# Nanobody mutations against a putative endonuclease

The target is a putative endonuclease from Gammaproteobacteria.

Target sequence: MTEKTAAQWSVYLIRTASNQLYCGVTTDVERRFSEHQNSKKGAKFLKGKGPLALAWSEPVGDKKTAMRLEYKIKQLSKAQKESIVNKTLQINALL

Starting nanobody, numbered sequentially along the chain: DVQLVESGGGLVQPGGSLRLSCAASESISSWFQGAWYRQGPGEQRELVAVIFRSGVTAYADSVKGRFTISRDNAKNMVYLLMSNLRPEDTAVYYCNRMTGGPWGQGTQVTVSS

Computed backbone of the complex, before any changes:
Amino acid sequence: MTEKTAAQWSVYLIRTASNQLYCGVTTDVERRFSEHQNSKKGAKFLKGKGPLALAWSEPVGDKKTAMRLEYKIKQLSKAQKESIVNKTLQINALL
Amino acid sequence: DVQLVESGGGLVQPGGSLRLSCAASESISSWFQGAWYRQGPGEQRELVAVIFRSGVTAYADSVKGRFTISRDNAKNMVYLLMSNLRPEDTAVYYCNRMTGGPWGQGTQVTVSS
Repeated sequence: MTEKTAAQWSVYLIRTASNQLYCGVTTDVERRFSEHQNSKKGAKFLKGKGPLALAWSEPVGDKKTAMRLEYKIKQLSKAQKESIVNKTLQINALL
Repeated sequence: DVQLVESGGGLVQPGGSLRLSCAASESISSWFQGAWYRQGPGEQRELVAVIFRSGVTAYADSVKGRFTISRDNAKNMVYLLMSNLRPEDTAVYYCNRMTGGPWGQGTQVTVSS
């Protein structure tokens, strides 16, 4: 973390082998995905559900916005999350 | 928009091999991941194999030890080498950068029993 730049937060969806979509937020999507796939730091929900693939991600600004979006996205149906992935639902509509 | 064209499918006997190719219309060197999916008759599309920029690969349990995914950044290609094919591997195979589509026509693999 540097004093000269604000952290850029992203919201993301990970697809499991059984086609579930897991929502998270991070400042570094590739690092966080690698943690989910290869380490004990990964989410318990995703353990044993490989192979995993990144389905979608989007930078969204500050942590507060990312956490708000995560909360809203986690409440969506599977079909609505698929709409985010195929870009027919834009996440700005959830703010 | 990235265009992805799948090829290399065909009719093969059980125990046979095929190499599927996925040609991209853009440089893939910056892609976080490349993946192969398949959809059998009456089934949902399933993730078969994924390869990440790091070179790490992951496979569905049903194909481990038989299939190998690779990428060639210089040729903008992702490959799936399929060995020891079984009738249950019969499906249309698709490649994709992300898991959401749009999906191309794919390439048909048929393993005769």

All structures and binding effects described here were inferred by computation, and none was observed in an experiment.

## CDR3 and CDR1

Round 1 tested G100Q in the binder's CDR3, and the variant ranked lower than the starting design. Gly100 had only grazed the target's Val85 and Asn86, whereas glutamine packed against both, and the binder's Thr99 gained contact with target Ala53. Elsewhere, the backbone hydrogen bond between binder Arg45 and target Asn19 disappeared, as did the packing of binder Met98 on target Leu54. Filling the space beside the glycine may have shifted the binder at the expense of more useful contacts.

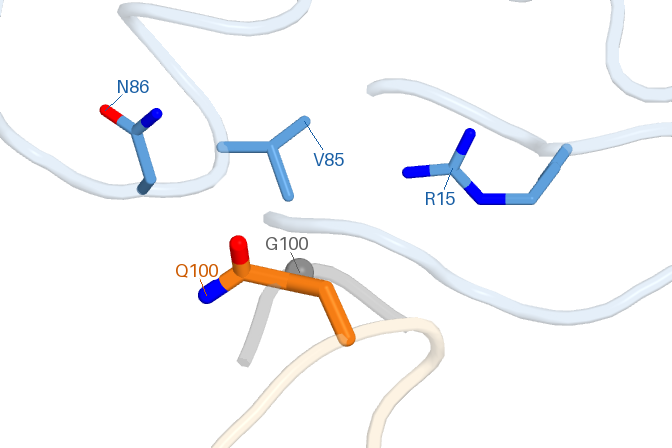
G100Q near target Arg15, Val85 and Asn86, with the old side chain in gray, the new one in orange and target residues in blue. These views use one predicted model apiece and draw its polar contacts as dashes; the description keeps to bonds found in a majority of the models.

In round 2, the CDR1 mutation Q33I made predicted binding far weaker. The binder's Gln33 had rested on Ala53 and Leu54 in a target strand and formed a hydrogen bond to the Leu54 backbone. With isoleucine, no reliable complex could be modelled. A hydrophobic side chain might seem a natural match for alanine and leucine, but it cannot satisfy a polar backbone group, which probably mattered here.

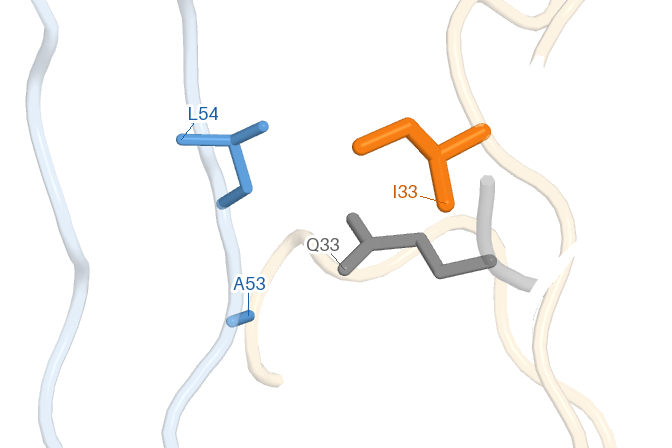
Q33I beside target Ala53 and Leu54.

## CDR2 and CDR1 at the helix and strand

Round 3 introduced F52Q in CDR2, which outperformed the starting design in silico. The binder's Phe52 had lain against Phe33 and Gln37 on a target helix. Glutamine kept the Phe33 contact, gave up the packing on Gln37 and added a hydrogen bond to target Ser34. Binder Leu47 also reached target Ala53, while Thr99 lost its hold on target Arg15. This part of the helix mixes aromatic and polar groups, so it plausibly suits a side chain that can both pack and hydrogen-bond. The F52Q design became the current lead.

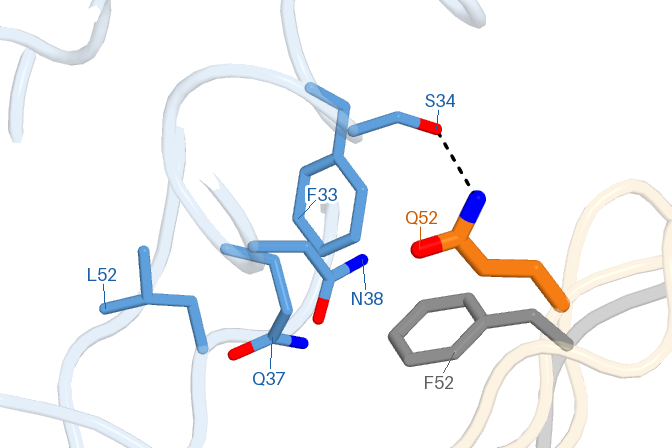
F52Q with target Phe33, Ser34, Gln37, Asn38 and Leu52.

Q33F, in round 4, ranked far below the current lead. The variant had no dependable binding pose, so its contacts could not be assessed. Phenylalanine offers more packing surface than isoleucine but is equally unable to replace the hydrogen bond from binder Gln33 to the target's Leu54 backbone.

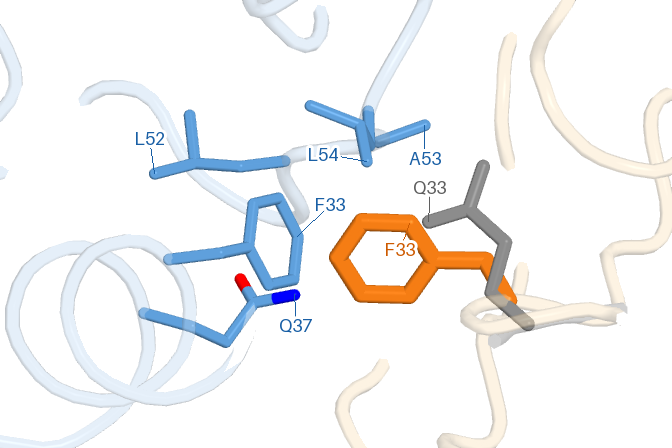
Q33F laid onto the earlier design's pose, with target Phe33, Gln37, Leu52, Ala53 and Leu54.

With V50Y in round 5, predicted binding was much weaker. Val50, in the binder's CDR2, had made only faint contact with target Gln37, Pro51 and Leu52, and the tyrosine variant could not be placed on the target with confidence. A lightly touching residue does not necessarily have room to grow, and the ring may have been too large for this space.

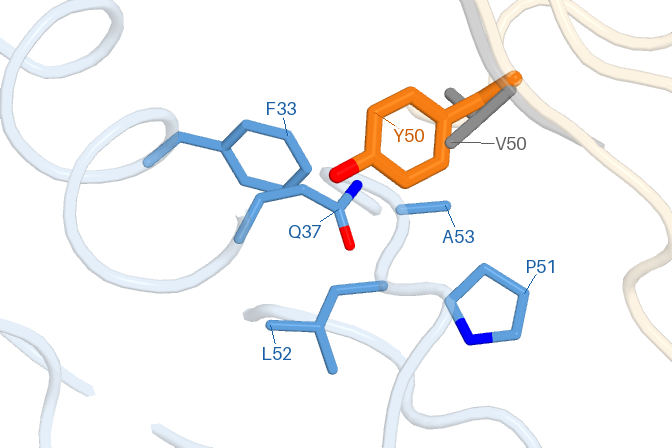
V50Y superimposed on the earlier design's pose, near target Phe33, Gln37, Pro51, Leu52 and Ala53.

Round 6 combined Q33R/T57I and underperformed heavily in silico. The modelled pose was again uncertain. Thr57, in the binder's CDR2, had made no consistent target contact, so suspicion fell on the loss of Gln33, although the pair was not separated. Arginine can donate hydrogen bonds, but its length and charge may fit poorly where a neutral amide had met the target's strand.

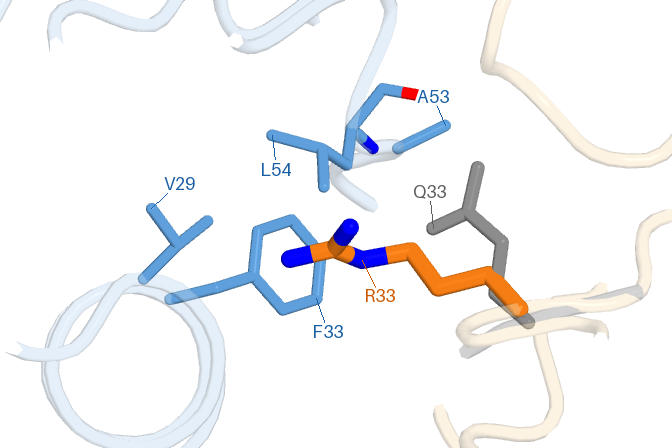
Q33R laid onto the earlier design's pose, with target Val29, Phe33, Ala53 and Leu54.

The CDR2 pair Q52V/Y59W ranked far lower in round 7. Valine still packed on target Phe33 but could not hydrogen-bond to Ser34, and tryptophan at binder position 59 merely brushed target Pro51, as tyrosine had. Binder Thr99 recovered its contacts with target Arg15, while binder Arg45 lost its backbone bond to target Asn19. The result was consistent with a preference for a polar group at position 52, though the tryptophan may have contributed.

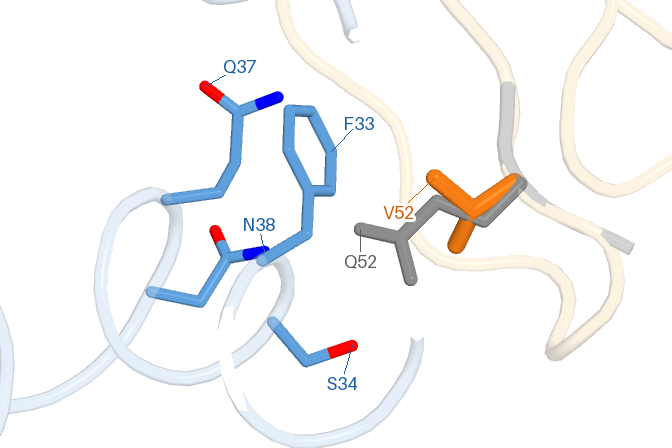
Q52V facing target Phe33, Ser34, Gln37 and Asn38.

Round 8 made the CDR1 mutation F32I, and predicted binding was stronger. Isoleucine packed on the same target residues as phenylalanine had: Glu30 and Phe33 in the helix, and Leu54 in the strand. The new contact lay elsewhere, with binder Gln52 now packing on target Ser34. A smaller hydrophobic side chain may have let the binder settle more snugly against the helix. The current lead now carried F32I/F52Q.

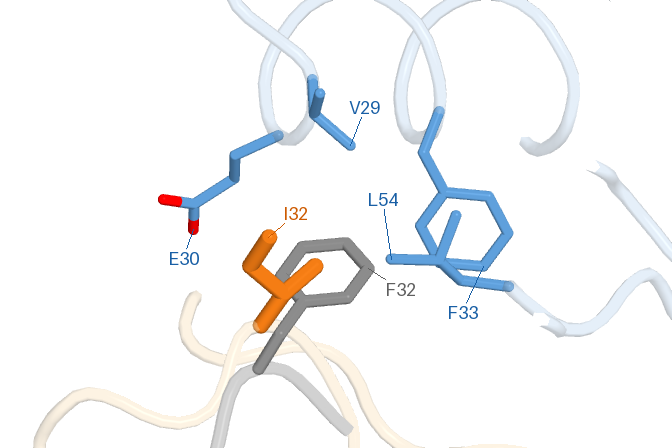
F32I among target Val29, Glu30, Phe33 and Leu54.

## Around binder positions 58 and 99

In round 9, A58Y/T99N fell far below the current lead in the ranking. Ala58, in the binder's CDR2, had packed on target Gln37 and Pro51. Tyrosine kept those contacts and added packing and a hydrogen bond with target Asn38. In CDR3, Thr99 had hydrogen-bonded to target Arg15 and packed on Arg15 and Ala55, whereas asparagine bonded to the backbone and side chain of target Ser57. Meanwhile, binder Gln52 lost both its packing and its hydrogen bond with target Ser34. New hydrogen bonds did not ensure a better design, and this round alone could not show which mutation was responsible.

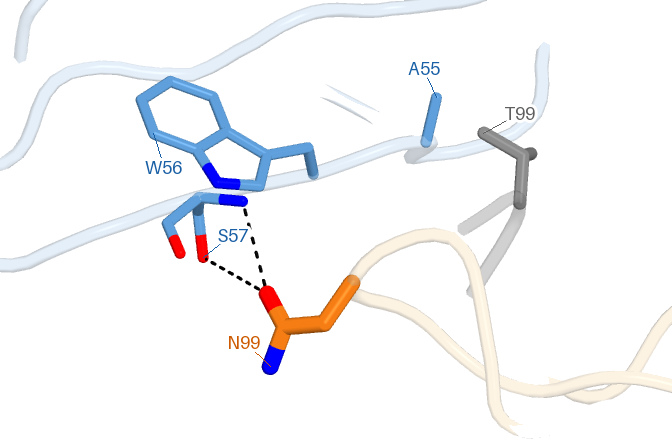
T99N near target Ala55, Trp56 and Ser57, with the old binder laid onto the new pose.

Round 10 tried I32F/T99F, which underperformed by a wide margin in silico. The restored Phe32 touched the same target residues as isoleucine, but binder Gln33 lost the packing it had by then acquired on target Phe33. Phe99 gave up threonine's contacts with target Arg15 and only skimmed Ala55. Undoing round 8 presumably explained part of the drop, and placing a bulky, nonpolar ring at a hydrogen-bonding position probably added to it.

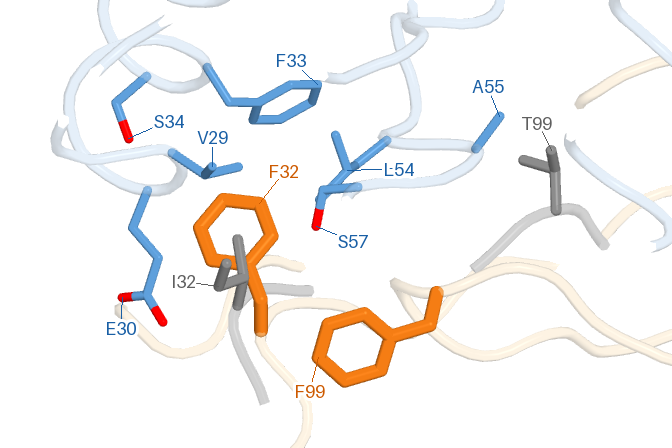
I32F/T99F with target Val29, Glu30, Phe33, Ser34, Leu54, Ala55 and Ser57.

Predicted binding was far weaker for Q33F/A58Y in round 11. No trustworthy pose emerged to show what replaced the binder's Gln33 contacts with target Phe33, Ala53 and Leu54, or its Ala58 contacts with Gln37 and Pro51. Q33F had already had this effect alone, so the round said little about the tyrosine.

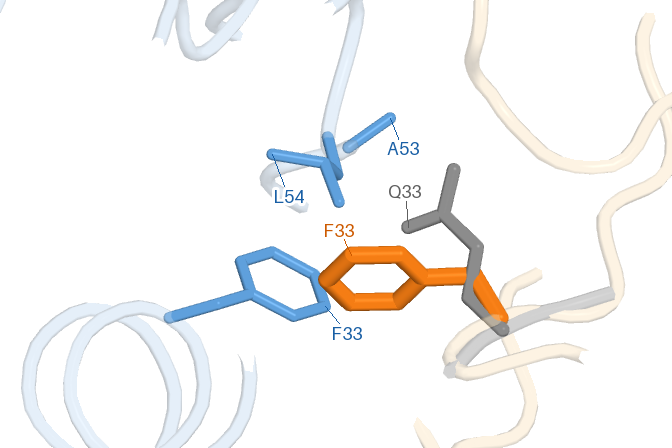
Q33F superimposed on the earlier design's pose, beside target Phe33, Ala53 and Leu54.

Round 12 tested A58Y by itself, and it ranked far lower than the current lead. Tyrosine packed on target Gln37 and Asn38 and hydrogen-bonded to Asn38, but left Pro51. Binder Met98 gained contact with target Trp56. However, binder Gln52 lost its contacts with target Ser34, along with a hydrogen bond to Asn38 that it made in the current lead. The large ring appeared to displace its neighbour from the helix, and this mutation alone could have accounted for the drop in round 9.

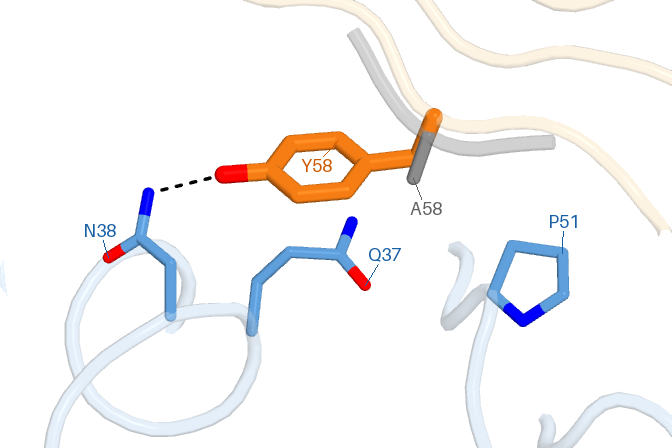
A58Y beside target Gln37, Asn38 and Pro51.

A58Y/M98E followed in round 13 and also underperformed badly in silico. This time Tyr58 packed on target Gln37 and Pro51, like alanine. In CDR3, Glu98 exchanged methionine's packing on target Leu54 and Ala55 for a salt bridge with Lys87. Binder Ile32 lost target Leu54, and binder Gln52 again lost its hydrogen bond to target Ser34. The salt bridge did not rescue a design carrying Tyr58, and the glutamate's own effect remained unclear.

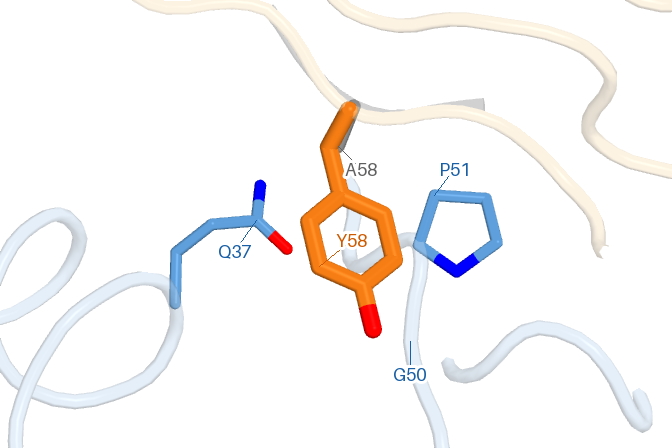
A58Y with target Gln37, Gly50 and Pro51.

## The flank of CDR2 and the CDR3 loop

Round 14 paired Y59V/G101N and left predicted binding essentially unchanged. Valine at binder position 59 made the same glancing contact with target Pro51 as tyrosine, and neither glycine nor asparagine at CDR3 position 101 engaged the target steadily. Both positions seemed peripheral, and the current lead was kept.

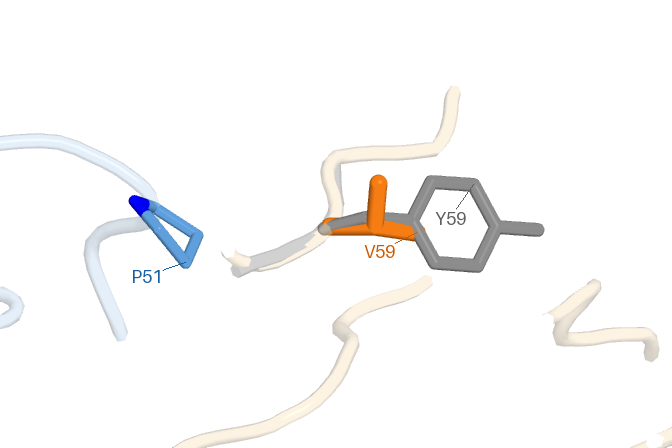
Y59V near target Pro51.

In round 15, R53S/Y59R ranked lower. Arg53, in the binder's CDR2, had packed against target Glu30 and formed a salt bridge with it. Serine retained only a hydrogen bond to Glu30, and binder Gln52 lost its bond to target Ser34. Arg59 stayed at the fringe of target Pro51. Removing the charge pair was the likelier cause, although neither mutation was tested alone.

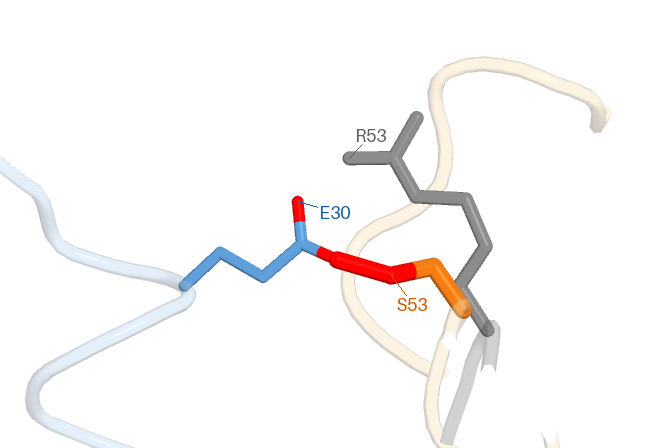
R53S opposite target Glu30.

Round 16 brought together M98E/T99N in CDR3, and the pair outperformed the current lead in silico. Glu98 kept methionine's packing on target Leu54 but not on Ala55, and it lacked the salt bridge of round 13. Asn99 gave up threonine's contacts with target Arg15 and lay along the strand instead. It formed a backbone-to-backbone hydrogen bond with target Ala55, packed on Trp56, bonded to the backbone and side chain of Ser57, and made a backbone hydrogen bond with Lys87.

This polar network offered a plausible explanation, but the gain could be credited only to the pair. Each mutation had previously appeared beside A58Y, which may have masked any benefit. Both were carried into the current lead.

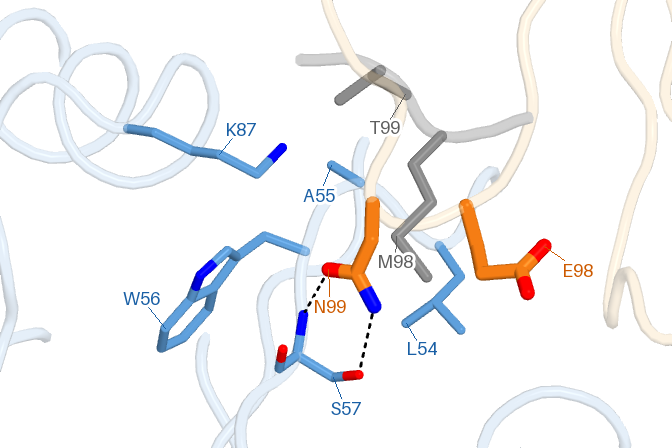
M98E/T99N with target Leu54, Ala55, Trp56, Ser57 and Lys87, the old binder laid onto the new pose.

Y59F, in round 17, ranked about level with the current lead. Phenylalanine made as little contact with target Pro51 as tyrosine did, suggesting that the hydroxyl added little to the interface. The binder kept Tyr59.

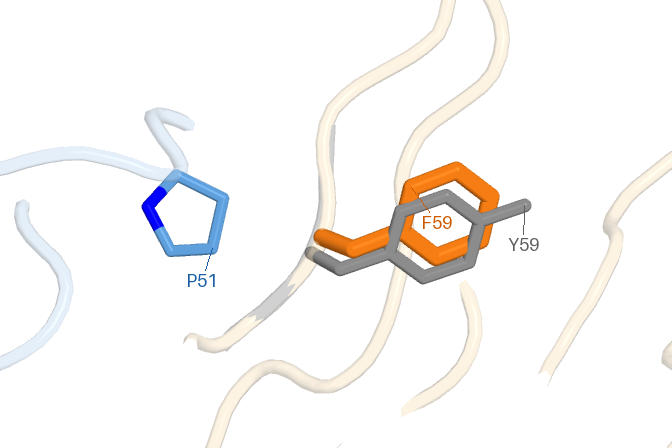
Y59F near target Pro51.

## The assembled interface

The best design overall carried F32I/F52Q/M98E/T99N. It ranked far higher than the starting nanobody, and its interface was predicted with confidence.

Final sequence: DVQLVESGGGLVQPGGSLRLSCAASESISSWIQGAWYRQGPGEQRELVAVIQRSGVTAYADSVKGRFTISRDNAKNMVYLLMSNLRPEDTAVYYCNRENGGPWGQGTQVTVSS

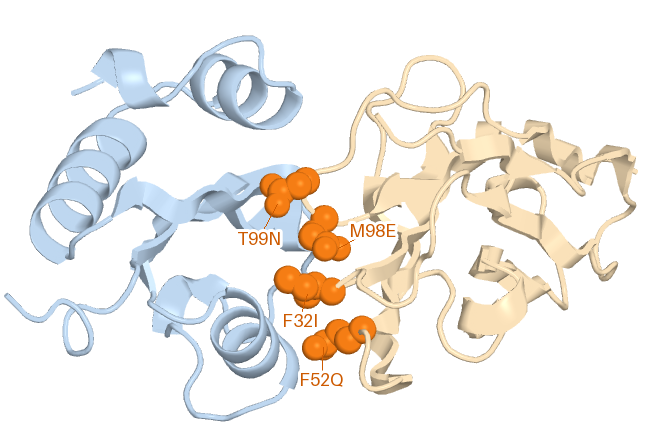
The whole final complex, with the target in pale blue, the binder in pale orange and the side chains that differ from the start as orange spheres.

## What this target wants from a binder

At the target's helix, the predictions favored a compact hydrophobic residue at binder position 32, with isoleucine covering target Glu30, Phe33 and nearby Leu54. They favored glutamine at binder position 52, which in the final model packed on target Phe33 and Ser34 and hydrogen-bonded to Asn38. Its bonding partner varied between models, so a flexible polar side chain may matter more than any particular bond. Keeping the binder's Arg53 opposite target Glu30 also appeared useful.

Along the target's strand, the predictions favored hydrogen bonds to the backbone. Binder Gln33 met Leu54 in this way, and every variant that replaced it lost a reliable pose. In CDR3, the favored combination was Glu98 against target Leu54 with Asn99 running along Ala55 to Ser57, while the backbone of Gly100 bonded to target Lys87. The binder's framework added support, with Arg45 bonding to target Asn19, and Leu47 and Ala60 resting on Pro51.

The predictions argued against tyrosine at binder positions 50 and 58, glutamine at 100 and probably an aromatic ring at 99, while positions 59 and 101 offered no evident gain. Overall, they favored modestly sized side chains that left neighbouring contacts intact, with polar groups placed against the target's helix and strand backbone.